The target was protein moxZ from Paracoccus.

Target sequence: MAPADAAPDWLEVEDPRTPEAFLAGASGLPAAQLAPSLATLTAHYRESPRMIANRVLQLWREYPDVSLDRMMADLVPPADAPQQSLGPVAQQYRVLRDRGADHAEALAGARGGAGR

Starting binder sequence: LKELLKIVRKQKKIIKKQMRFVFRIKRFILKLGEKLGISTKKYYKRVMKILNDILWALSDIKDFLDIIQEILIEKIKQ

A model of the two together, with the target as the first chain:
């Protein structure tokens, strides 16, 4: 029997795990710690909790210089921000980091981009 | 609708396989970066960025197909 292939970190629609359990398994952080952060993000973004979990994990894997829980906390938009989709915020963060911005600069630019 | 759902599920399996392949290449490149001490080099970072961009594109397609699957399942129940 061949060794199992490595799978991407992705929570499928049919997967029985909760999004917070998925994130806990991938990050090593307790699900109880991650669940409130995920709920807050879900309240502010259009995406489902499953989609949000997949996107925050994907983003953190690419930029692991901060912890997953800090990445999630910092992705929460300001209270006065318009409702938006997380996908574009994540892409703007990636663009800014690629141009040399640090985590704080990239997050500030990505969350504030809708106002521009 | 049931025929479309079957097609969507097939396409999702193809995308998942492609994501797995790109992830395996990423892991190999990460190991090379560690062994050769080249993780800070521009050419290494560019290759890693290309692989990450490919994964983001594939995951966007996968999200779209997930949404379509959910819509089709709901319509079939009606």
């Amino acid at each position: 029997m061949a060794p199992a292939d490595a799978a991407p970190d992705w929570l499928e629609v049919e997967d029985p795990r909760t999004p917070e359990a998925f994130l806990a398994g991938a990050s090593g952080l307790p699900a109880a710690q991650l669940a409130p952060s995920l709920a807050t993000l879900t309240a502010h973004y259009r995406e489902s909790p499953r989609m949000i979990a997949n996107r925050v994990l994907q983003l953190w894997r690419e930029y692991p210089d901060v912890s997953l829980d800090r990445m999630m906390a910092d992705l929460v938009p300001p209270a006065d921000a318009p409702q938006q989709s997380l996908g574009p915020v994540a892409q703007q963060y990636r663009v800014l980091r690629d141009r040399g911005a640090d985590h704080a600069e990239a997050l500030a630019g990505a969350r504030g981009g809708a106002g521009r | 609708l049931k025929e479309l759902l079957k097609i969507v599920r097939k396409q999702k399996k193809i995308i998942k396989k492609q994501m797995r392949f790109v992830f395996r290449i990423k892991r190999f490149i990460l190991k090379l970066g560690e062994k050769l001490g080249i993780s800070t080099k521009k050419y290494y970072k560019r290759v890693m960025k290309i692989l990450n961009d490919i994964l983001w594109a594939l995951s966007d397609i996968k999200d779209f197909l997930d949404i379509i699957q959910e819509i089709l399942i709901e319509k079939i129940k009606q």

Every structure and binding outcome below is a prediction from a modelled interface, not a measurement.

## Variant 1

The replacements p.Ser59Trp/p.Gln69Tyr weakened the modelled interaction, and the starting design remained the running best. In the binder's second helix, Ser59 had rested against target Trp10 and hydrogen-bonded to target Arg55 and Gln58. Tryptophan lay against target Asn54, Arg55 and Gln58 without those bonds, while Tyr69 lost the glutamine's hydrogen bond to target Glu14. The binder also shifted, breaking the salt bridges from its Lys62 and Asp66, perhaps because the indole needed more room.

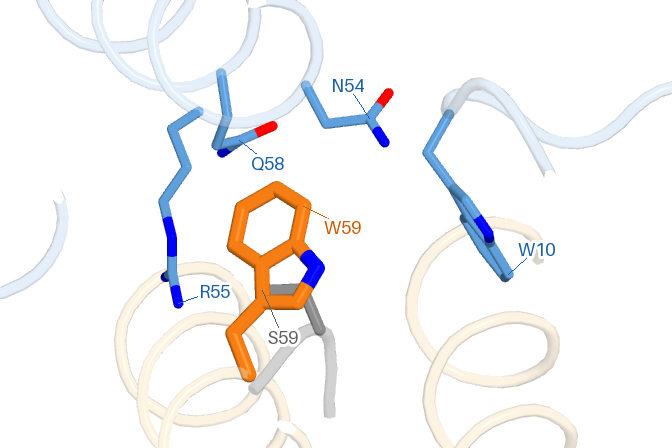
Replacement p.Ser59Trp near target Trp10, Arg55 and Gln58, with the old side chain gray, the new one orange and target residues blue. In every panel, a dashed line is a polar contact in that particular model; some don't hold up in repeat predictions, and the text doesn't count them.

## Variant 2

With p.Phe23Tyr/p.Asp60Asn the modelled interaction grew stronger, and this variant became the running best. In the first helix, Tyr23 kept the phenylalanine's contacts with target Ala6 and Ala7 and added neighboring Pro8, whose ring is a natural partner for an aromatic face. In the second helix, Asn60 exchanged a salt bridge to target Arg55 for a neutral hydrogen bond. Binder Trp56 also moved its hydrogen bond from target Glu62 to Gln91. Neither replacement could be credited alone, and both were carried forward.

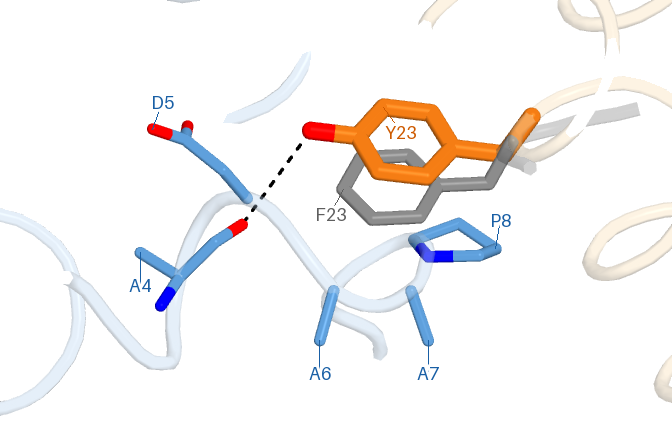
Replacement p.Phe23Tyr beside target residues Ala4 to Pro8.

## Variant 3

The pair p.Arg20Tyr/p.Tyr23Thr left the modelled interaction about the same and was not kept. The short Thr23 retained target Ala6 but gave up Ala7 and Pro8. A helical turn away, Tyr20 settled against target Ala7, whereas the arginine had only grazed Pro8. The new ring may have compensated for the one removed.

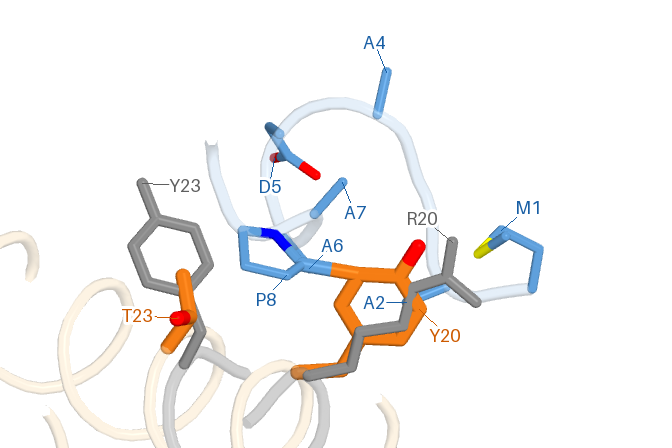
Replacements p.Arg20Tyr/p.Tyr23Thr near target Ala6, Ala7 and Pro8.

## Variant 4

Introducing p.Tyr23Arg/p.Arg27Lys was computed to be roughly neutral, so the running best stood. Arg23 traded the tyrosine's packing along the target loop for a salt bridge to target Asp9. Lys27 lost the arginine's faint contact with target Asp5 and Ala6. The loop apparently accepted either an aromatic partner for its nonpolar residues or a cation for its aspartate.

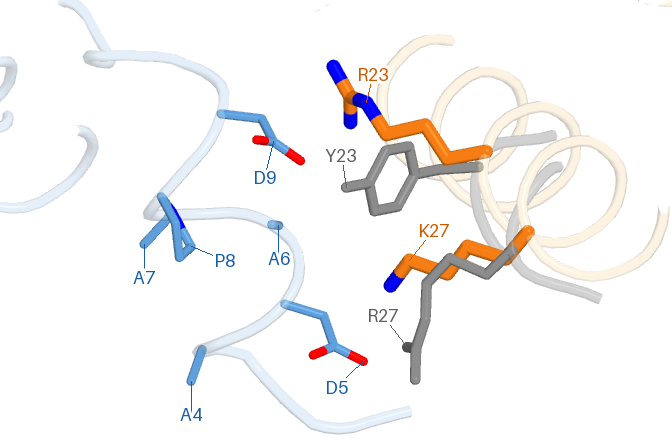
Replacements p.Tyr23Arg/p.Arg27Lys along target residues Ala4 to Asp9.

## Variant 5

The modelled interaction hardly changed with p.Met19Phe/p.Tyr23Phe, and neither replacement was retained. Met19, in the first helix, had only brushed target Pro8 and Trp10; phenylalanine packed against both and reached Gln58. Phe23, however, held only target Pro8, and binder Ser59, Asp63 and Asp66 lost contacts with target Trp10. Gains on one helix seemed to be offset by losses on the other.

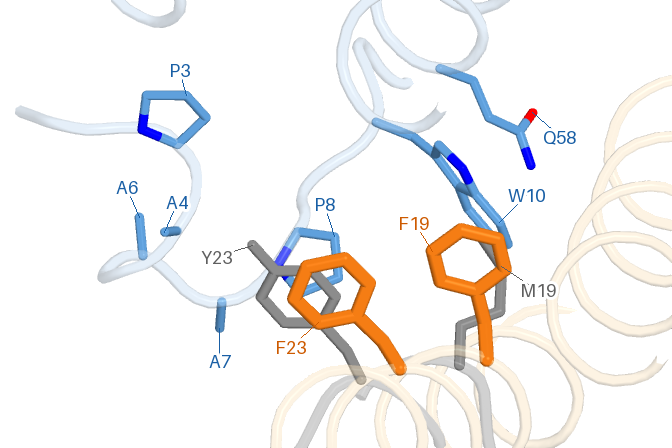
Replacements p.Met19Phe/p.Tyr23Phe with target Pro8, Trp10 and Gln58.

## Variant 6

The combination p.Asn52His/p.Trp56Leu was computed to be strongly unfavorable and was discarded. In the second helix, Asn52 had touched target Glu62, while Trp56 had nestled among target Arg55, Gln58, Leu59, Ala90 and Arg94 and hydrogen-bonded to Gln91. The variant could not be placed reliably on the target, so its contacts were unknown. Leucine lacks both the breadth and the hydrogen-bond donor of an indole, a plausible cause, although the histidine could also have contributed.

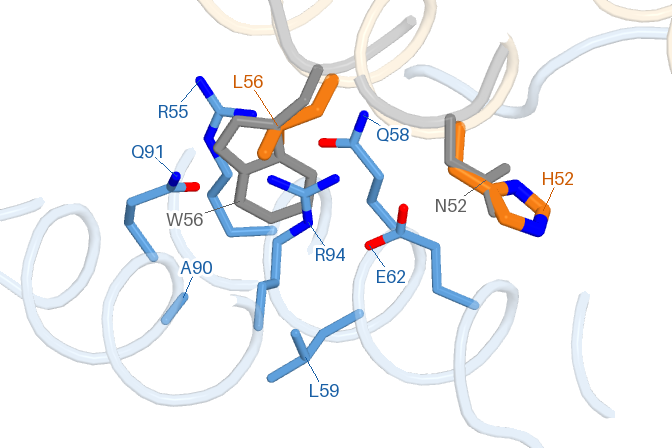
Replacements p.Asn52His/p.Trp56Leu, superimposed on the earlier design's pose, among target Arg55, Gln58, Glu62, Gln91 and Arg94.

## Variant 7

A weaker modelled interaction followed p.Arg9Lys/p.Asp53Tyr, leaving the running best in place. Arg9, in the first helix, had formed a salt bridge with target Glu14, which lysine did not maintain despite its equal charge. Asp53, in the second, had paired with target Arg94, which tyrosine merely skimmed. Removing the aspartate also ended a close approach to the like-charged target Asp98, but any relief was apparently too small to repay the lost ion pairs.

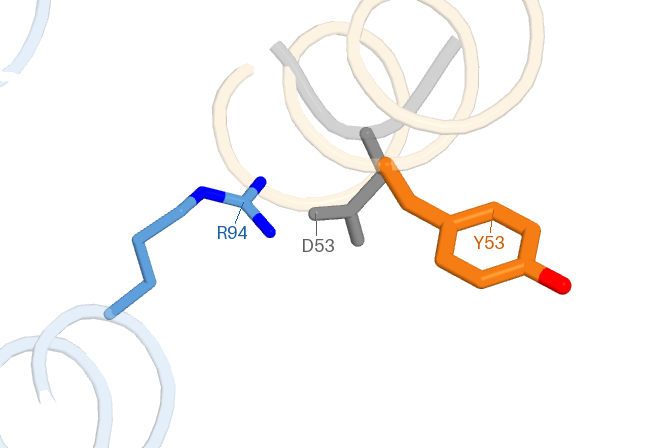
Replacement p.Asp53Tyr beside target Arg94.

## Variant 8

The replacements p.Arg27Asn/p.Lys62Tyr were computed to be unfavorable and were dropped. Lys62, in the binder's second helix, had lain against target Trp10 while forming a salt bridge with target Glu12. Tyrosine touched both but offered the carboxylate only a neutral hydrogen bond. Binder position 27 remained marginal, with asparagine just reaching target Ala4, so the lost charge pairing was the likelier explanation.

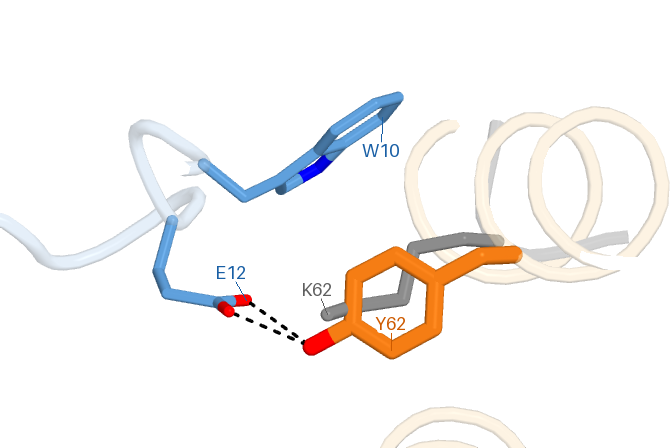
Replacement p.Lys62Tyr with target Trp10 and Glu12.

## Variant 9

With p.Arg27Gln/p.Asp53Tyr the modelled interaction became much weaker, and the variant was set aside. Neither new side chain held a lasting contact. The salt bridge from binder Asp53 to target Arg94 disappeared, as did Arg27's light touch on the target loop, and binder Asn52 left target Glu62. Tyr53 had now appeared in two unfavorable variants, though the contacts did not clearly explain why this loss was larger.

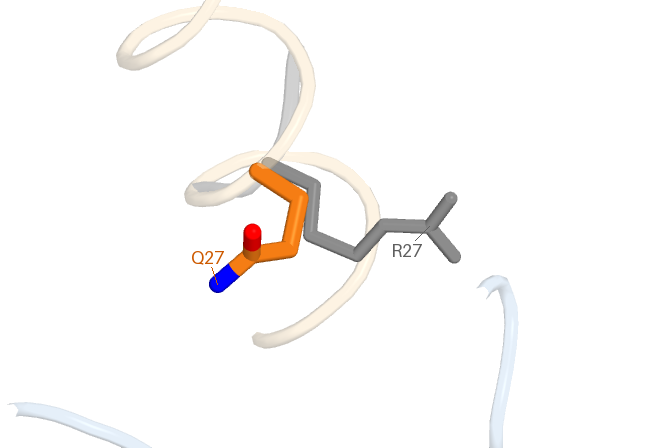
Replacement p.Arg27Gln, with the old binder superimposed on the new pose and no target residue near enough to draw.

## Variant 10

The pair p.Arg9Asn/p.Trp56Tyr weakened the modelled interaction and was not adopted. Asn9 lost the salt bridge to target Glu14. Tyr56 packed only against target Gln91, abandoning the broad helical surface that tryptophan had covered. An aromatic ring alone therefore seemed insufficient at binder position 56, although its cost could not be separated from that of losing Arg9.

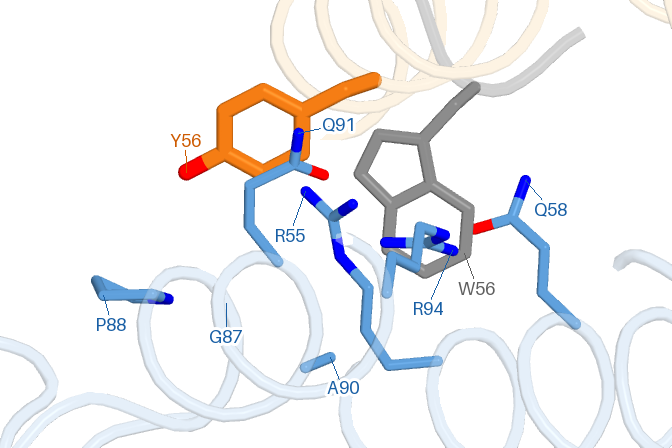
Replacement p.Trp56Tyr among target Arg55, Gln58, Ala90, Gln91 and Arg94.

## Variant 11

No appreciable change was computed for p.Met19Lys/p.Asp63Ser, and the running best was retained. Lys19, like methionine, made only glancing contact with target Trp10. In the second helix, Ser63 surrendered the aspartate's salt bridge to target Arg55 but stayed against target Trp10 and added Met51. That bridge appeared dispensable here, perhaps because the new packing made up for it.

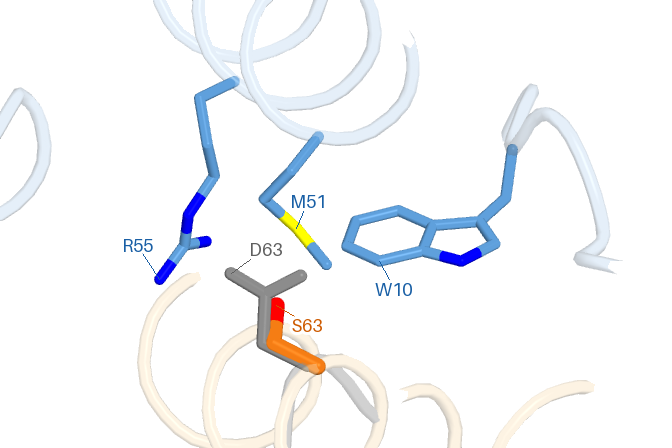
Replacement p.Asp63Ser near target Trp10, Met51 and Arg55.

## Variant 12

After p.Arg27Lys/p.Gln69Glu the modelled interaction was essentially unchanged, and neither replacement went forward. Lys27 again made no persistent contact. Toward the end of the second helix, Glu69 preserved the packing against target Val13 but put a negative charge beside target Glu14, where glutamine had formed a hydrogen bond. The contacts did not explain why this carried no evident penalty.

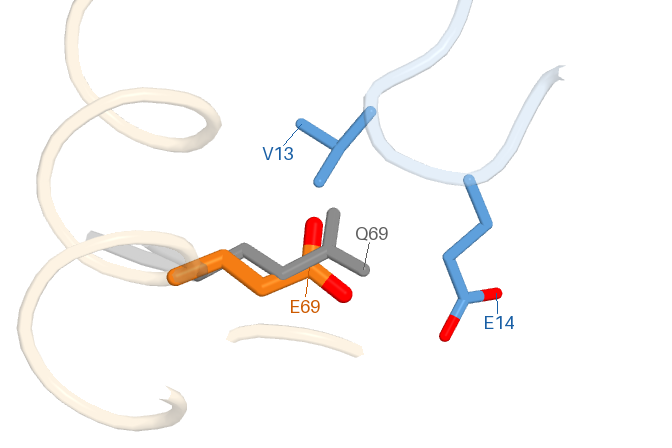
Replacement p.Gln69Glu beside target Val13 and Glu14.

## Variant 13

The replacements p.Lys62Ser/p.Asp63Arg made the modelled interaction far weaker and were rejected. Both original residues had packed against target Trp10, with Lys62 pairing with target Glu12 and Asp63 with target Arg55. No dependable binding arrangement emerged for the variant. Since Ser63 had been tolerated in variant 11, losing the aspartate was unlikely to be the whole cause. Repulsion between the new arginine and target Arg55, loss of the lysine, or both could have been responsible.

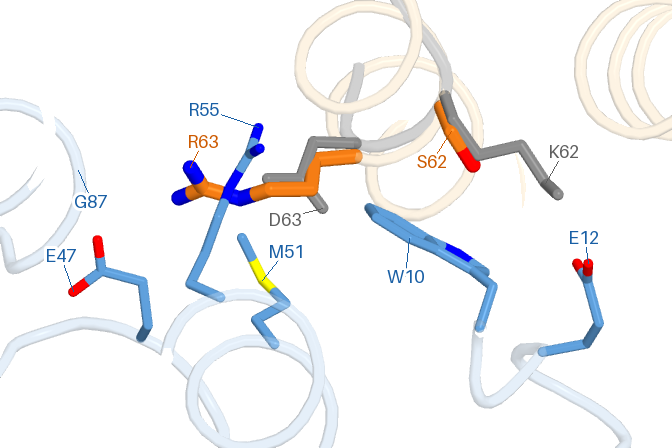
Replacements p.Lys62Ser/p.Asp63Arg, superimposed on the earlier design's pose, near target Trp10, Glu12, Met51 and Arg55.

## Variant 14

The combination p.Asn52Arg/p.Glu70His was computed to be highly unfavorable, so the running best stood. Binder Asn52 had rested against target Glu62. Farther along the second helix, Glu70 had touched target Val13 and formed a salt bridge with target Arg50. The variant's placement was too uncertain to assign contacts. Histidine could not supply the lost negative charge, and Arg52 may have brought a positive one too near target Arg94.

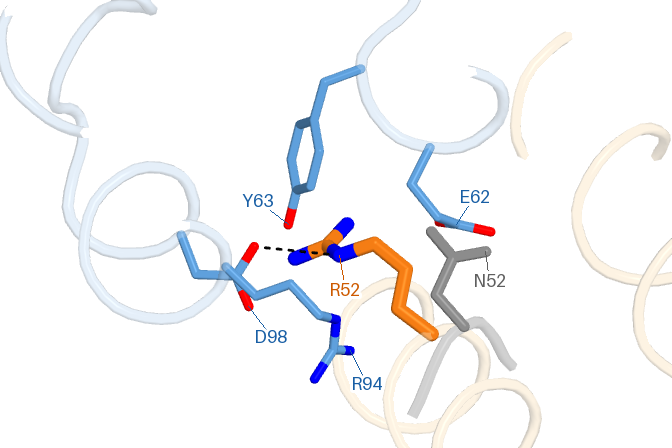
Replacement p.Asn52Arg with target Glu62, Tyr63, Arg94 and Asp98.

## Variant 15

The modelled interaction weakened with p.Met19Trp/p.Ile67Met, and both replacements were discarded. Trp19 packed against target Pro8 but no longer touched Trp10. In the second helix, Met67 lost the isoleucine's hydrophobic contact with target Met51, and binder Asp63 also came away from target Trp10. New salt bridges from binder Lys16 to target Asp9 and Glu12 apparently did not offset the poorer packing.

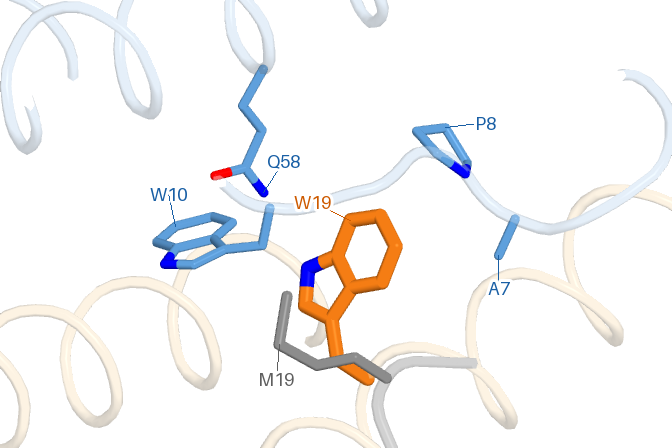
Replacement p.Met19Trp near target Ala7, Pro8, Trp10 and Gln58.

## Variant 16

Introducing p.Arg27Glu/p.Lys62Tyr was computed to be unfavorable, and the variant was not kept. Glu27 lost the arginine's slight contact with the target loop. Tyr62 behaved as in variant 8, touching target Trp10 and Glu12 with a hydrogen bond in place of the salt bridge. A similar result with a different residue at binder position 27 supported the inference that Lys62's charge mattered, although both variants also lacked Arg27.

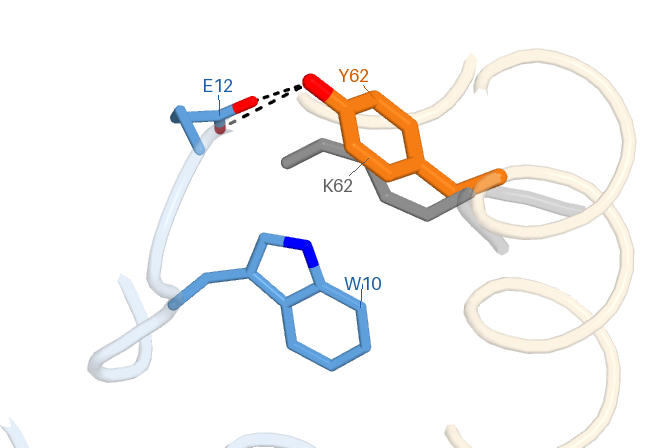
Replacement p.Lys62Tyr beside target Trp10 and Glu12.

## Variant 17

A much weaker modelled interaction resulted from p.Leu55Ala/p.Glu70Trp, leaving the running best unchanged. Binder Leu55, in the second helix, had scarcely reached target Gln58, with which alanine made a backbone hydrogen bond. Trp70 kept neither the glutamate's packing against target Val13 nor its salt bridge to Arg50. Binder Ser59, Asp63 and Asp66 also lost contacts with target Trp10. Together with variant 14, this suggested that Glu70 anchored this end of the helix, though it was never replaced alone.

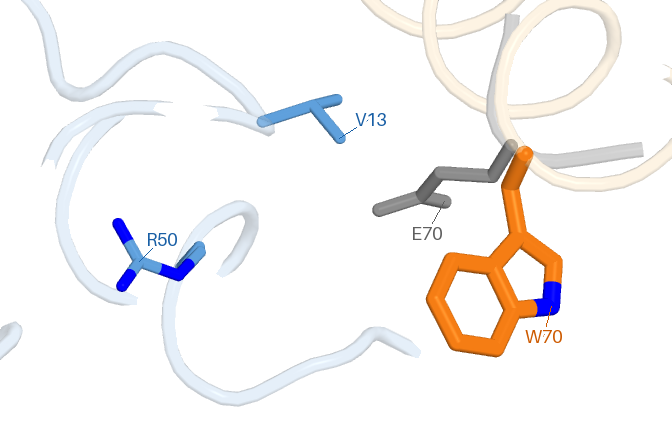
Replacement p.Glu70Trp with target Val13 and Arg50.

## Variant 18

The pair p.Leu30Lys/p.Ser59Gly strengthened the modelled interaction and was carried forward as the running best. Position 30, in the first helix, had no lasting target contact before or after. Gly59 gave up the serine's packing against target Trp10 and its side-chain hydrogen bonds to target Arg55 and Gln58, keeping the backbone bond to Arg55. Binder Trp56 gained a backbone hydrogen bond to that same arginine, and binder Arg20 settled against target Ala7. Glycine may have allowed a closer fit, consistent with the shift seen with bulky Trp59, but an indirect contribution from Lys30 could not be excluded.

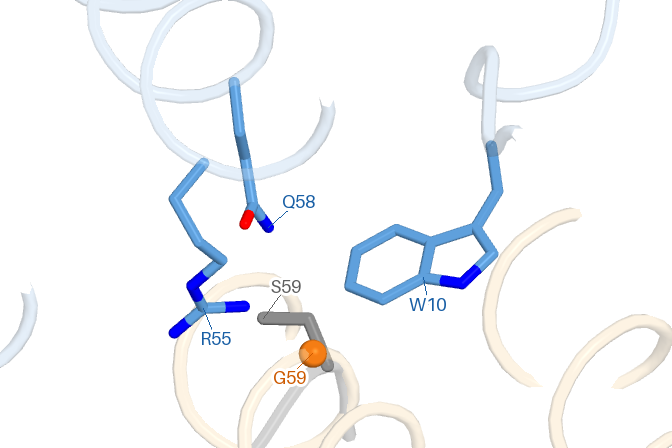
Replacement p.Ser59Gly near target Trp10, Arg55 and Gln58.

## Variant 19

With p.Ile7Lys/p.Asp53Asn the modelled interaction stayed about level, and the replacements were not adopted. Position 7, in the first helix, held no stable target contact with either side chain. Asn53 turned the salt bridge to target Arg94 into a hydrogen bond while removing the negative charge near target Asp98, effects that may have cancelled. Unlike tyrosine, the small amide preserved a polar link to the arginine.

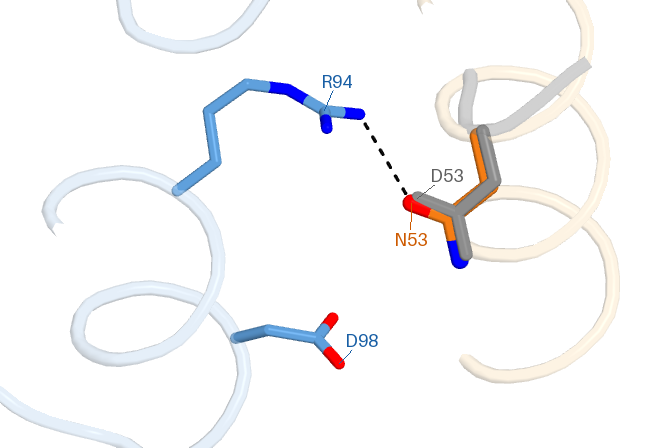
Replacement p.Asp53Asn with target Arg94 and Asp98.

## The final design

The overall best was variant 18, which carried p.Phe23Tyr/p.Leu30Lys/p.Ser59Gly/p.Asp60Asn. Its modelled interaction was far stronger than that of the starting design, and its interface was predicted with confidence.

Final binder sequence: LKELLKIVRKQKKIIKKQMRFVYRIKRFIKKLGEKLGISTKKYYKRVMKILNDILWALGNIKDFLDIIQEILIEKIKQ

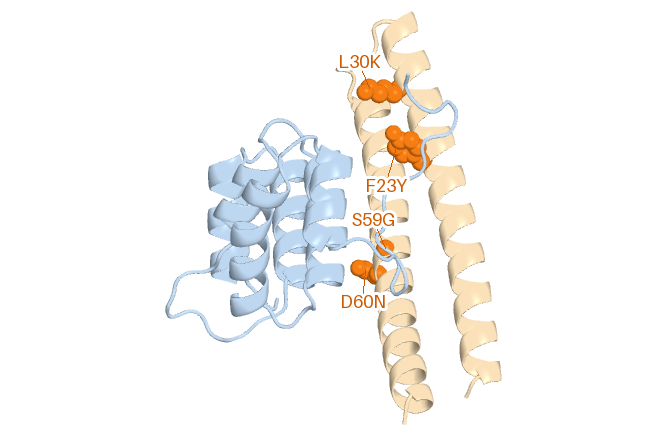
The final complex, with the target pale blue, the binder pale orange and side chains that differ from the start as orange spheres.

Because replacements came in pairs, the preferences of single positions remained inferences. The predictions favored an interface carried by the binder's second helix, with Trp56 spread across the target helices around Arg55, Gln58 and Arg94. Beside it they favored a very small residue at position 59 and accepted neutral Asn60 as a partner for target Arg55.

Around this center, the predictions favored complementary charges: binder Lys62 with target Glu12, binder Glu70 with target Arg50, and probably binder Arg9 with target Glu14. They also favored a short polar residue, aspartate or asparagine, at binder position 53, along with keeping binder Asn52 against target Glu62 and binder Ile67 against target Met51. On the first helix, Tyr23 suited the target's loop from Ala6 to Pro8, although alternatives were tolerated there, as were Ser63 and Glu69 on the second helix.

The choices to avoid, by these predictions, were a smaller side chain at binder position 56, a bulky aromatic at 53 or 59, loss of the charge at 62 or 70, and arginine at 52 or 63, near the target's own arginines.